# Replacements in a nanobody against a cyanovirin-N domain

Our target was a Cyanovirin-N domain-containing protein from Cyanophyceae: MGSSYQYTCENISIHGDVISATCQRRDGSWNETSLSLRGIENIDGILEVTDPYARSSFQLSATNISIDGDVLSATCRRMDGLWNESSLVLNGIENIDGNLEYTGSP

The starting nanobody, numbered sequentially rather than by an antibody scheme, was: EVQLVESGGGLVQPGRSLTLSCAASGFTISGNLMGWYRQAPGKQRELVAAILNSFTKYADSVKGRFTISRDNAKNSIYLQMNSLRPEDTALYYCAAFVKESVDYYWGQGTQVTVSS

Here is the predicted structure of the unmutated complex.
């Protein structure tokens, strides 16, 4: 049901499949942190979560990759050579004492 | 050279079953997205089923009737088609997205005709 890191982190950005942010620690200080997204694939122009234990590869066939809060968006290449805009809510990413981490079962 | 070779198509009566096979060469199917697509005369090519490791996805029109599977040792994927209907008549293609080359590959297709 989404993520919560976006409420205690700033400067949230994405490059390829890696999100980066400046996240607040419990003591109030800030930490630069990053996290590789897991299990996200481009299936014929649609972003899907496949194996949450695997590295993502959607970025190999997508452009205009962006993040807004916990919503990942990209322009994904379809098998027929055309492109489709797709979005996906990122689940289970939390700020743990200044570090982006996946929590719970993938 | 990447190649995908489909087999198993044919003429069958409605309600019967058929198994399609796709043998891959030039890359290892493990870790790469594989799928079955179909194209009926005058229609656009559509995804039927996709598989990536343990993940599977099916078109709504085939859910509960078709099953995609893989055999890594034979470097092959399969499509088990049960309860076939006339509207399943199409040329069925095996397709892959190969991460190493960052490109899509297609087989030649195998014809499935469901008719009385």
């Amino acid at each position: 049901m989404g993520s919560s890191y976006q409420y205690t982190c700033e400067n949230i950005s994405i490059h390829g499949d890696v999100i980066s942010a400046t996240c607040q620690r419990r003591d109030g200080s800030w930490n630069e942190t990053s996290l590789s997204l897991r299990g996200i694939e481009n299936i014929d122009g649609i972003l899907e979560v496949t194996d949450p234990y695997a590295r993502s590869s959607f970025q190999l066939s997508a452009t205009n990759i962006s993040i807004d809060g916990d919503v990942l968006s990209a322009t994904c290449r379809r098998m027929d050579g055309l492109w489709n805009e797709s979005s996906l809510v990122l689940n289970g990413i939390e700020n743990i004492d200044g570090n982006l981490e996946y929590t719970g079962s993938p | 050279e990447v190649q995908l070779v489909e087999s198993g198509g044919g003429l069958v009566q409605p309600g019967r079953s058929l198994t399609l096979s796709c043998a891959a060469s030039g890359f290892t199917i493990s870790g790469n997205l594989m799928g079955w697509y179909r194209q009926a005369p005058g229609k656009q090519r559509e995804l039927v089923a996709a598989i990536l490791n343990s993940f599977t996805k099916y078109a709504d029109s085939v859910k509960g009737r078709f099953t995609i599977s893989r055999d890594n040792a034979k470097n092959s994927i399969y499509l088990q088609m049960n309860s076939l209907r006339p509207e399943d008549t199409a040329l069925y293609y095996c397709a892959a997205f190969v991460k190493e080359s960052v490109d899509y590959y297609w087989g030649q297709g195998t014809q499935v005709t469901v008719s009385s």

Every structure and outcome here came from a model's predictions, and none from an experiment.

## K57->R/D103->E

We began with K57->R in CDR2 and D103->E in CDR3, and predicted affinity was higher. Like the lysine, the arginine formed a salt bridge with target E48, but it also lay against target I43 and I46 and hydrogen-bonded to the I43 backbone. The glutamate gave up the aspartate's salt bridge to target R77. Arginine's broad, donor-rich tip seemed the likelier source of the gain, though neither replacement was tested alone. This mutant became the reference, the design on which we built and against which we compared.

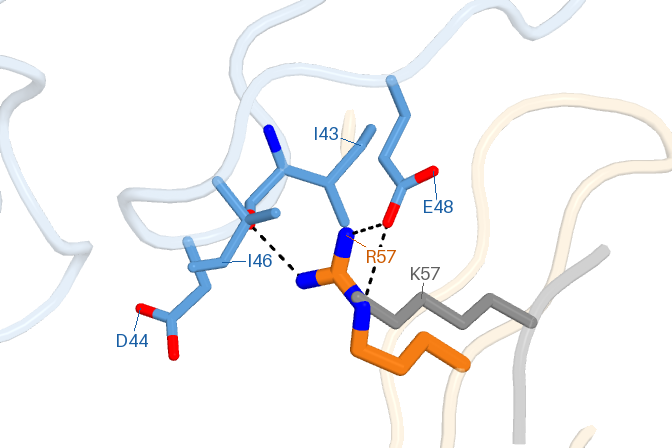
K57->R beside target I43, D44, I46 and E48, with the old side chain gray, the new one orange and target residues blue. The close-ups each come from a single predicted structure, whose polar contacts are dashed; some don't hold up in repeat predictions, and the text doesn't count them.

## L33->M/V98->D

Adding L33->M in CDR1 and V98->D in CDR3 gave a better predicted binder. Leucine had touched target I43 and M79, and the longer, more flexible methionine reached D44 as well. Binder position 98 had no lasting contact before or after, while binder K99 lost its polar links to target E41 and S57. Methionine may have fitted the surface more fully, but we could not divide the credit. Both replacements entered the reference.

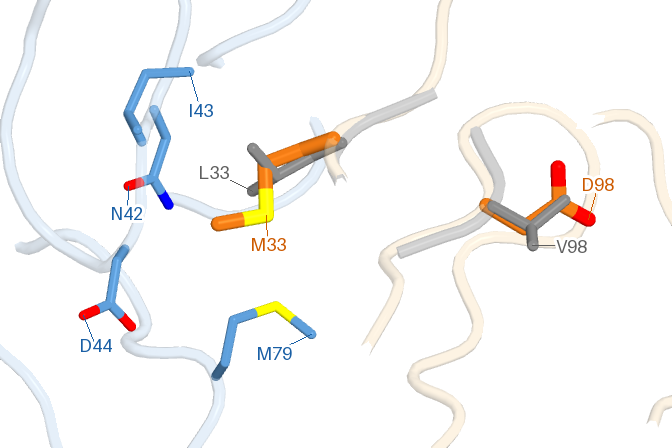
L33->M/V98->D with target N42, I43, D44 and M79.

## L52->K

With L52->K in CDR2, predicted affinity was lower, so the reference stood. Leucine had rested against target E41 and I43. Lysine formed a salt bridge with E41 but let go of I43. A charge pair has to compete with water, and this one apparently did not repay the loss of leucine's nonpolar fit.

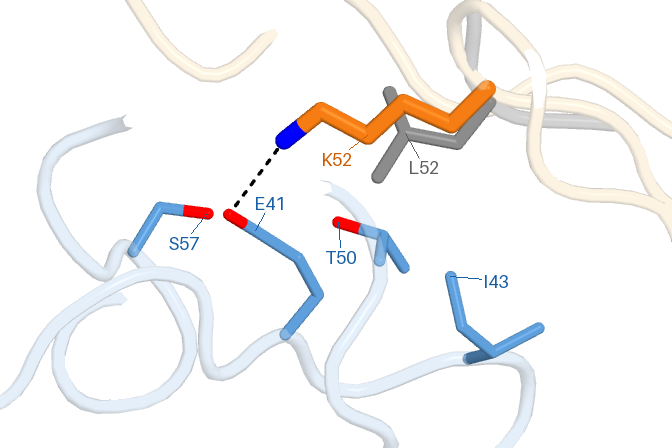
L52->K near target E41, I43, T50 and S57.

## R57->S

R57->S made a poorer predicted binder and was set aside. The short serine kept none of the arginine's contacts with target I43, I46 and E48. The effect also spread: binder M33 and L52 both came away from target I43, suggesting that the arginine helped seat its neighbours.

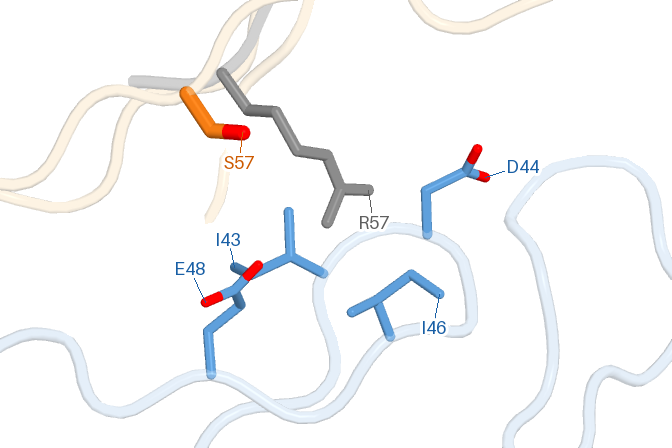
R57->S with target I43, D44, I46 and E48.

## K99->A

Next came K99->A in CDR3, which lowered predicted affinity. Lysine had only grazed target S57 and L60, and alanine still grazed L60, so the contacts explained little. A longer-range attraction to the acidic target surface was one possibility. We kept the lysine.

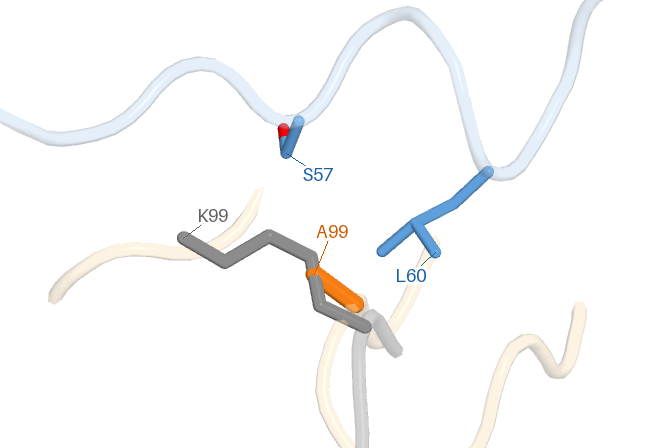
K99->A beside target S57 and L60.

## K99->R

K99->R preserved the charge at that position, and the mutant was a poorer predicted binder. Where lysine had merely brushed the surface, arginine made a salt bridge with target E41, hydrogen-bonded to the backbone of target R55 and S56, and leaned on S57. These contacts did not explain the result, a reminder that a busier interface need not be a better one. The reference was unchanged.

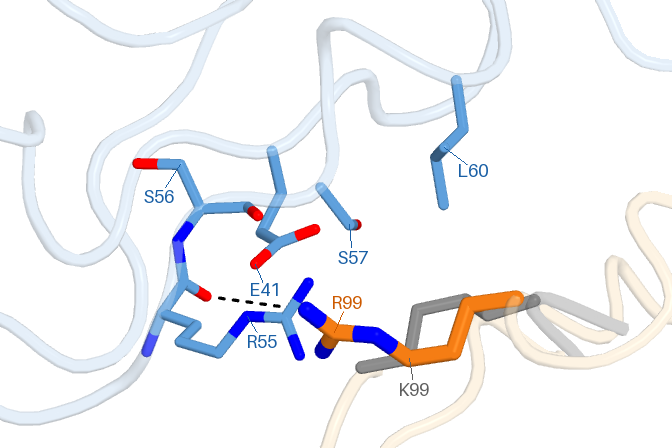
K99->R among target E41, R55, S56, S57 and L60.

## L52->Y/R57->V

For the CDR2 pair L52->Y/R57->V, predicted affinity was lower, and neither was retained. Tyrosine stayed on target E41 but exchanged I43 for T50. Valine touched target I43 and E48, yet its hydrocarbon side chain could supply neither the salt bridge nor the backbone hydrogen bond. Binder F55 also left target I43, so a looser hold around that residue was a plausible cause.

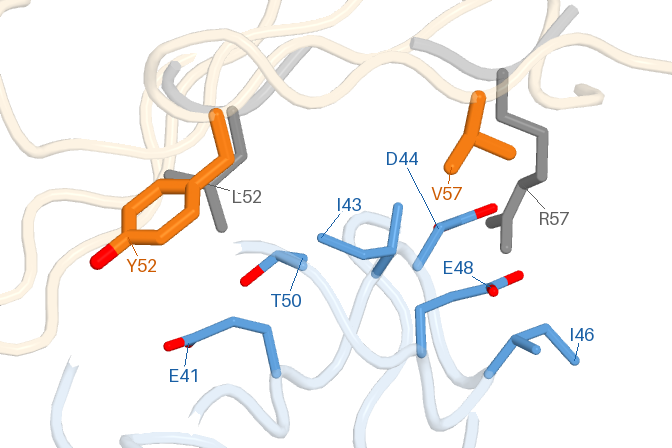
L52->Y/R57->V with target E41, I43, D44, I46, E48 and T50.

## F55->L

Staying in CDR2, we came to F55->L, a poorer predicted binder than the reference. Phenylalanine had spanned target I43, E48 and T50. Leucine reached only E48 and T50, and binder R57 stopped packing against target I43. Being hydrophobic was apparently not enough without the ring's reach, and the phenylalanine stayed.

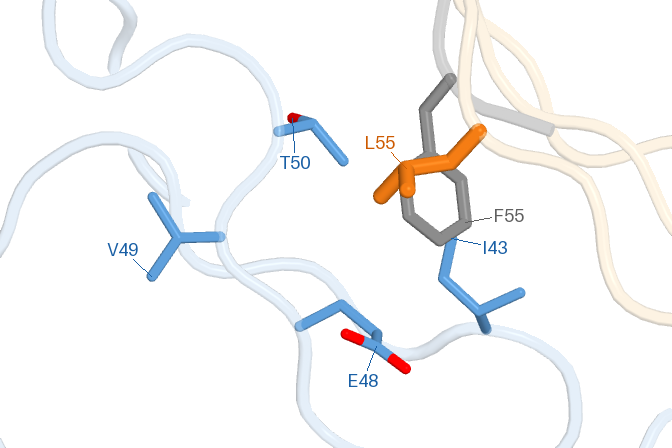
F55->L near target I43, E48, V49 and T50.

## R57->T/A96->I

When R57->T was combined with A96->I in CDR3, predicted affinity was far lower. Threonine reduced the arginine's network to a glancing touch on target I43, and isoleucine lost the alanine's faint contact with target M79. Binder M33 also left target D44 and M79, and framework Y37 lost its hydrogen bond to target D44. This suggested a broader shift, to which either replacement could have contributed. Both were dropped.

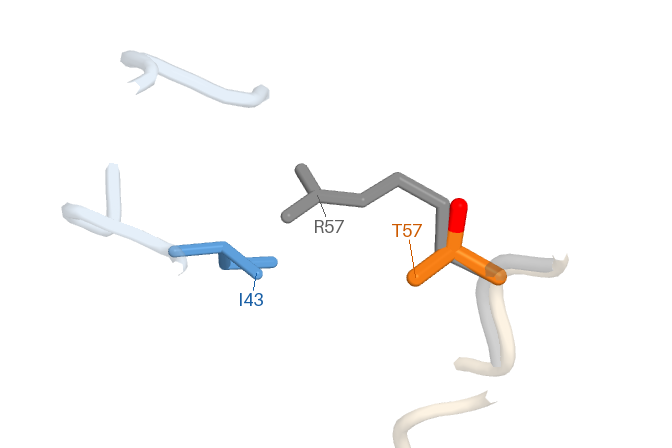
R57->T beside target I43, with the old binder laid onto the new pose.

## F55->S

F55->S lowered predicted affinity and was not carried forward. The small, polar serine still met target T50 but no longer covered I43 or E48. Taken with the leucine mutant, this pointed to a need for a broad side chain extending across to target I43.

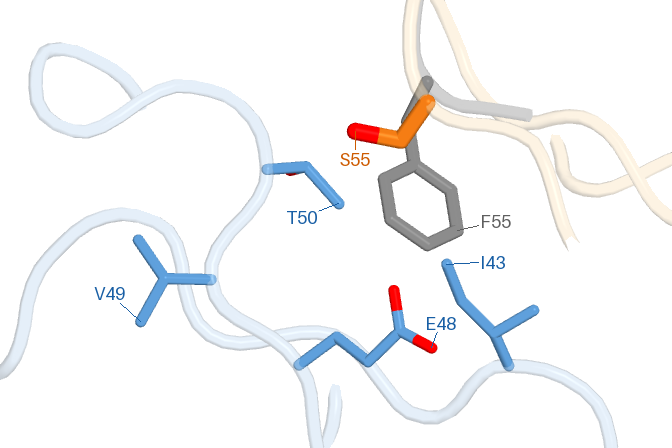
F55->S with target I43, E48, V49 and T50.

## K99->T/Y104->R

The CDR3 mutant K99->T/Y104->R was a poorer predicted binder, leaving the reference in place. Threonine skimmed target S57 and L60 much as lysine had. Tyrosine had lain against target R77 and M79; arginine kept M79 and hydrogen-bonded to its backbone, but brought a positive charge close to R77. Repulsion was a reasonable suspect, although replacing binder K99 alone had already carried a cost.

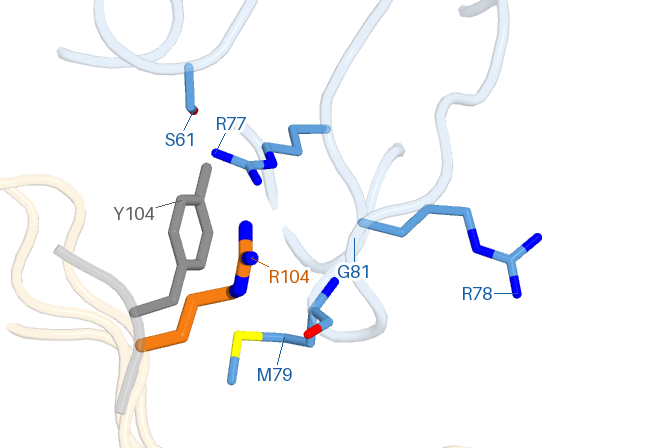
Y104->R among target S61, R77, R78, M79 and G81.

## R57->H

After R57->H, predicted affinity was lower, and we kept the arginine. Histidine, shorter and mostly uncharged at neutral pH, made only slight contact with target E48 and none with I43 or I46. As with serine, binder M33 and L52 lost target I43. The position seemed to need length and charge together.

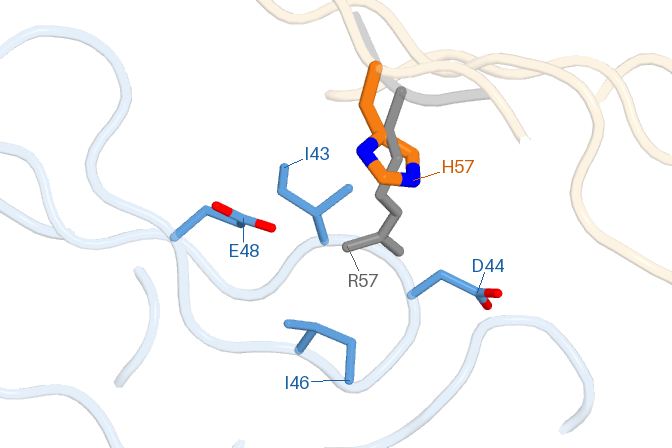
R57->H near target I43, D44, I46 and E48.

## L52->R/K99->W

L52->R/K99->W produced a far poorer predicted binder and was discarded. In the reference, leucine had covered target E41 and I43, while lysine sat lightly by target S57 and L60. The mutant could not be placed reliably on the target, so we had no new contacts with which to explain the drop.

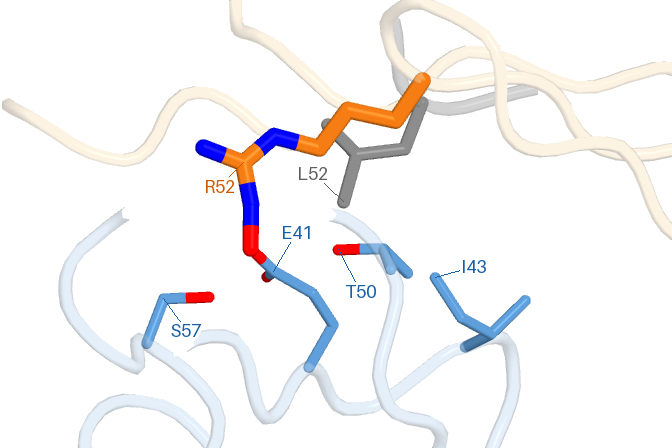
L52->R with target E41, I43, T50 and S57.

## F97->Y/K99->R

With the conservative CDR3 pair F97->Y/K99->R, predicted affinity was lower. Phenylalanine had nestled against target L60, S61 and M79. Tyrosine kept M79 and hydrogen-bonded to S61 but lost L60, while arginine formed a salt bridge with target E41. Because K99->R had been unfavorable alone, we could not say whether the tyrosine added any harm. Neither entered the reference.

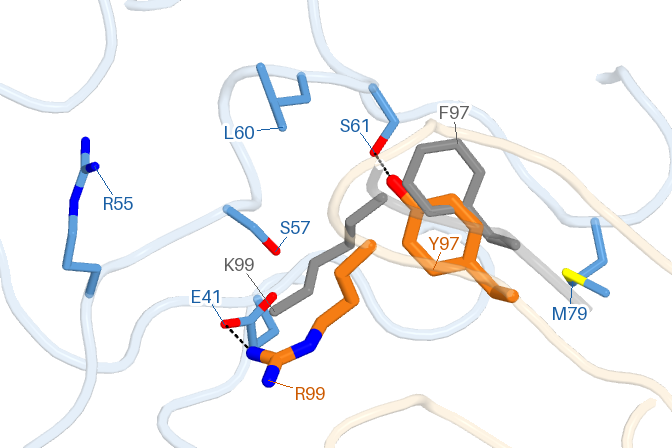
F97->Y/K99->R among target E41, R55, S57, L60, S61 and M79.

## R57->Y/F97->V

R57->Y/F97->V left predicted affinity far lower and went no further. It removed both the arginine that had engaged target I43, I46 and E48 and the ring that had covered target L60, S61 and M79. No trustworthy arrangement of the complex emerged, so the idea that both patches had weakened remained an inference.

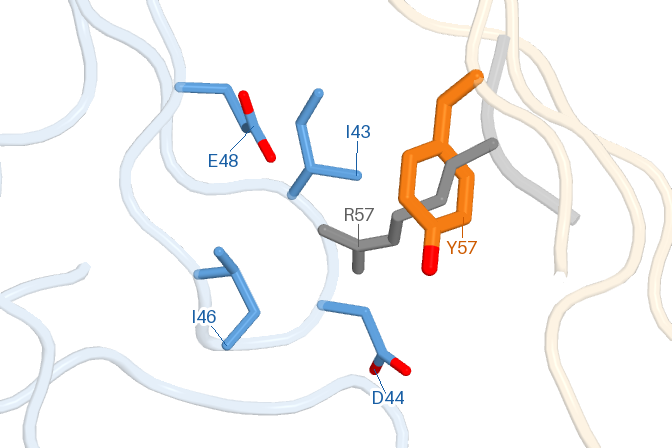
R57->Y beside target I43, D44, I46 and E48.

## F55->V/F97->W

F55->V/F97->W shrank one aromatic side chain and enlarged another, giving a much poorer predicted binder. Valine held target T50 but lost I43 and E48, and tryptophan held target L60 and S61 but lost M79. Each had withdrawn from a hydrophobic target residue, which together might account for the size of the drop. The reference kept both phenylalanines.

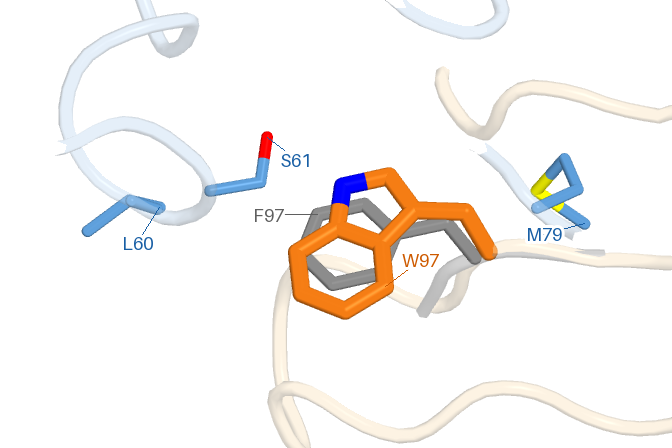
F97->W with target L60, S61 and M79.

## A95->P

At the base of CDR3, A95->P raised predicted affinity. Alanine had scarcely reached target M79, whereas proline settled against it, and the binder's framework residues Y37 and W106 gained contact with target D80. The proline ring may have filled space beside the methionine, or its constrained backbone may have adjusted the surrounding surface. This mutant became the reference.

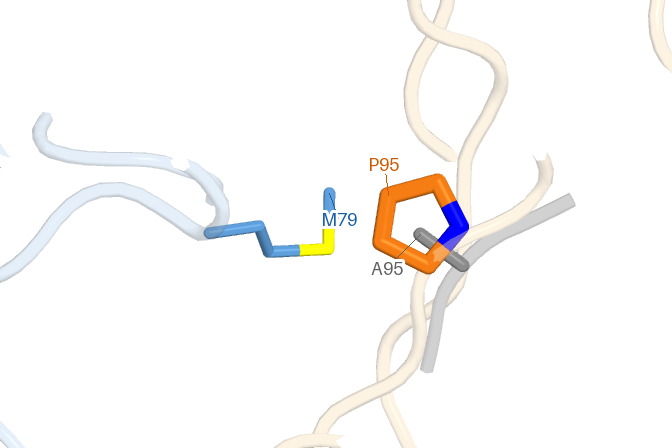
A95->P beside target M79.

## G35->A/Y104->K

Pairing G35->A in CDR1 with Y104->K yielded a poorer predicted binder, which we set aside. Alanine lost the glycine's marginal contact with target M79. Lysine touched that methionine and hydrogen-bonded to its backbone, but put a positive charge near target R77, where tyrosine had packed. This echoed Y104->R and again suggested repulsion, though neither mutant isolated it.

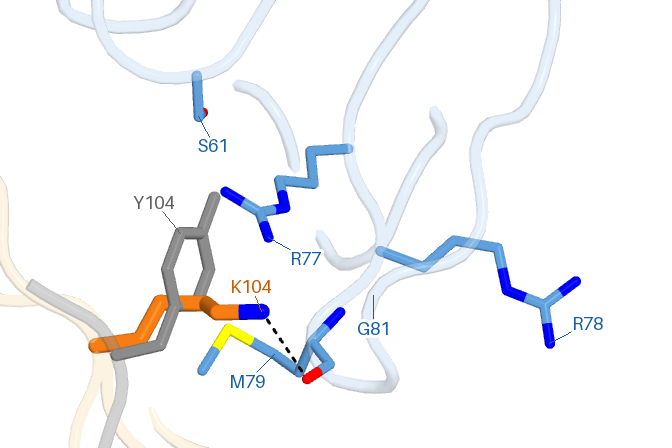
Y104->K near target S61, R77, R78, M79 and G81.

## L52->K/F55->Y

For L52->K/F55->Y, predicted affinity was lower, and the reference held. Lysine kept the leucine's contacts with target E41 and I43, adding a salt bridge to E41 and a hydrogen bond to target S57. Tyrosine preserved the ring's packing and hydrogen-bonded to target E48, but binder R57 lost its salt bridge to that same glutamate. The hydroxyl may have competed with the arginine, although L52->K had been unfavorable by itself.

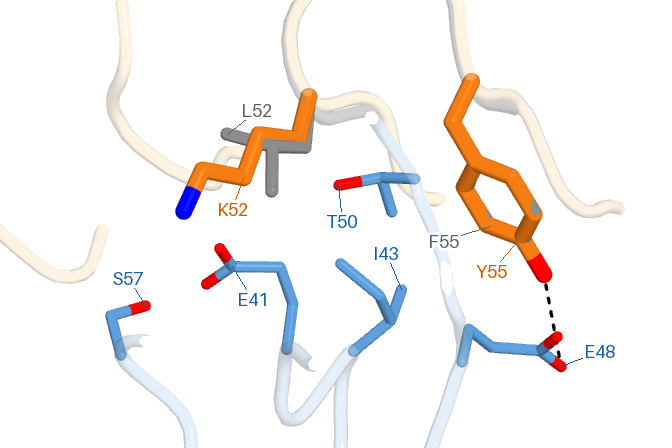
L52->K/F55->Y with target E41, I43, E48, T50 and S57.

## L33->M/K57->R/A95->P/V98->D/D103->E

The best design carried L33->M/K57->R/A95->P/V98->D/D103->E. It was a far better predicted binder than the starting nanobody, and its interface was modelled with moderate confidence.

Its sequence was: EVQLVESGGGLVQPGRSLTLSCAASGFTISGNMMGWYRQAPGKQRELVAAILNSFTRYADSVKGRFTISRDNAKNSIYLQMNSLRPEDTALYYCPAFDKESVEYYWGQGTQVTVSS

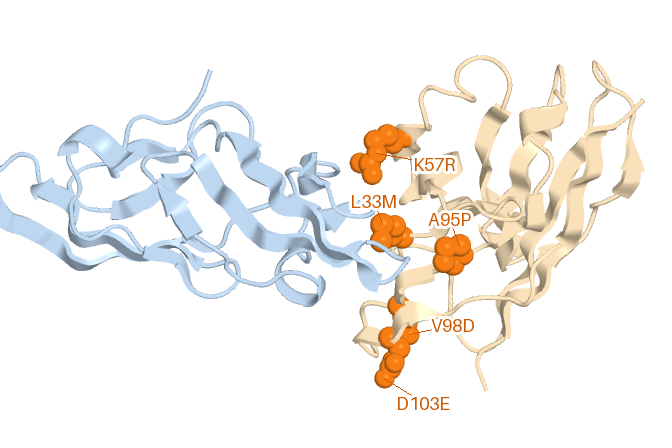
The whole final complex, with the target pale blue, the binder pale orange and the side chains that differ from the start as orange spheres.

So what did this target want from a binder? Around target I43 and E48, the predictions favored an arginine at binder position 57, able to join a salt bridge, a backbone hydrogen bond and packing in one side chain. Beside it they favored phenylalanine's broad ring at 55 and a nonpolar leucine at 52. Methionine at 33, which arrived with a partner replacement, linked this patch to target D44 and M79.

Around target M79, they favored a compact proline at binder position 95, amid the aromatic side chains of binder Y37, Y104 and W106, with binder F97 on nearby target L60 and S61. The case for the framework residues Y37 and W106 rested on contacts alone, since neither was replaced. Lysine was preferred at binder position 99, for reasons the contacts did not reveal.

The predictions argued against shortening binder residues 55 or 57, against a positive charge at 52 and, less certainly, against a positive charge at 104 beside target R77. Above all, they favored keeping target I43 and M79 well covered and the binder's R57 network intact over collecting extra salt bridges and hydrogen bonds.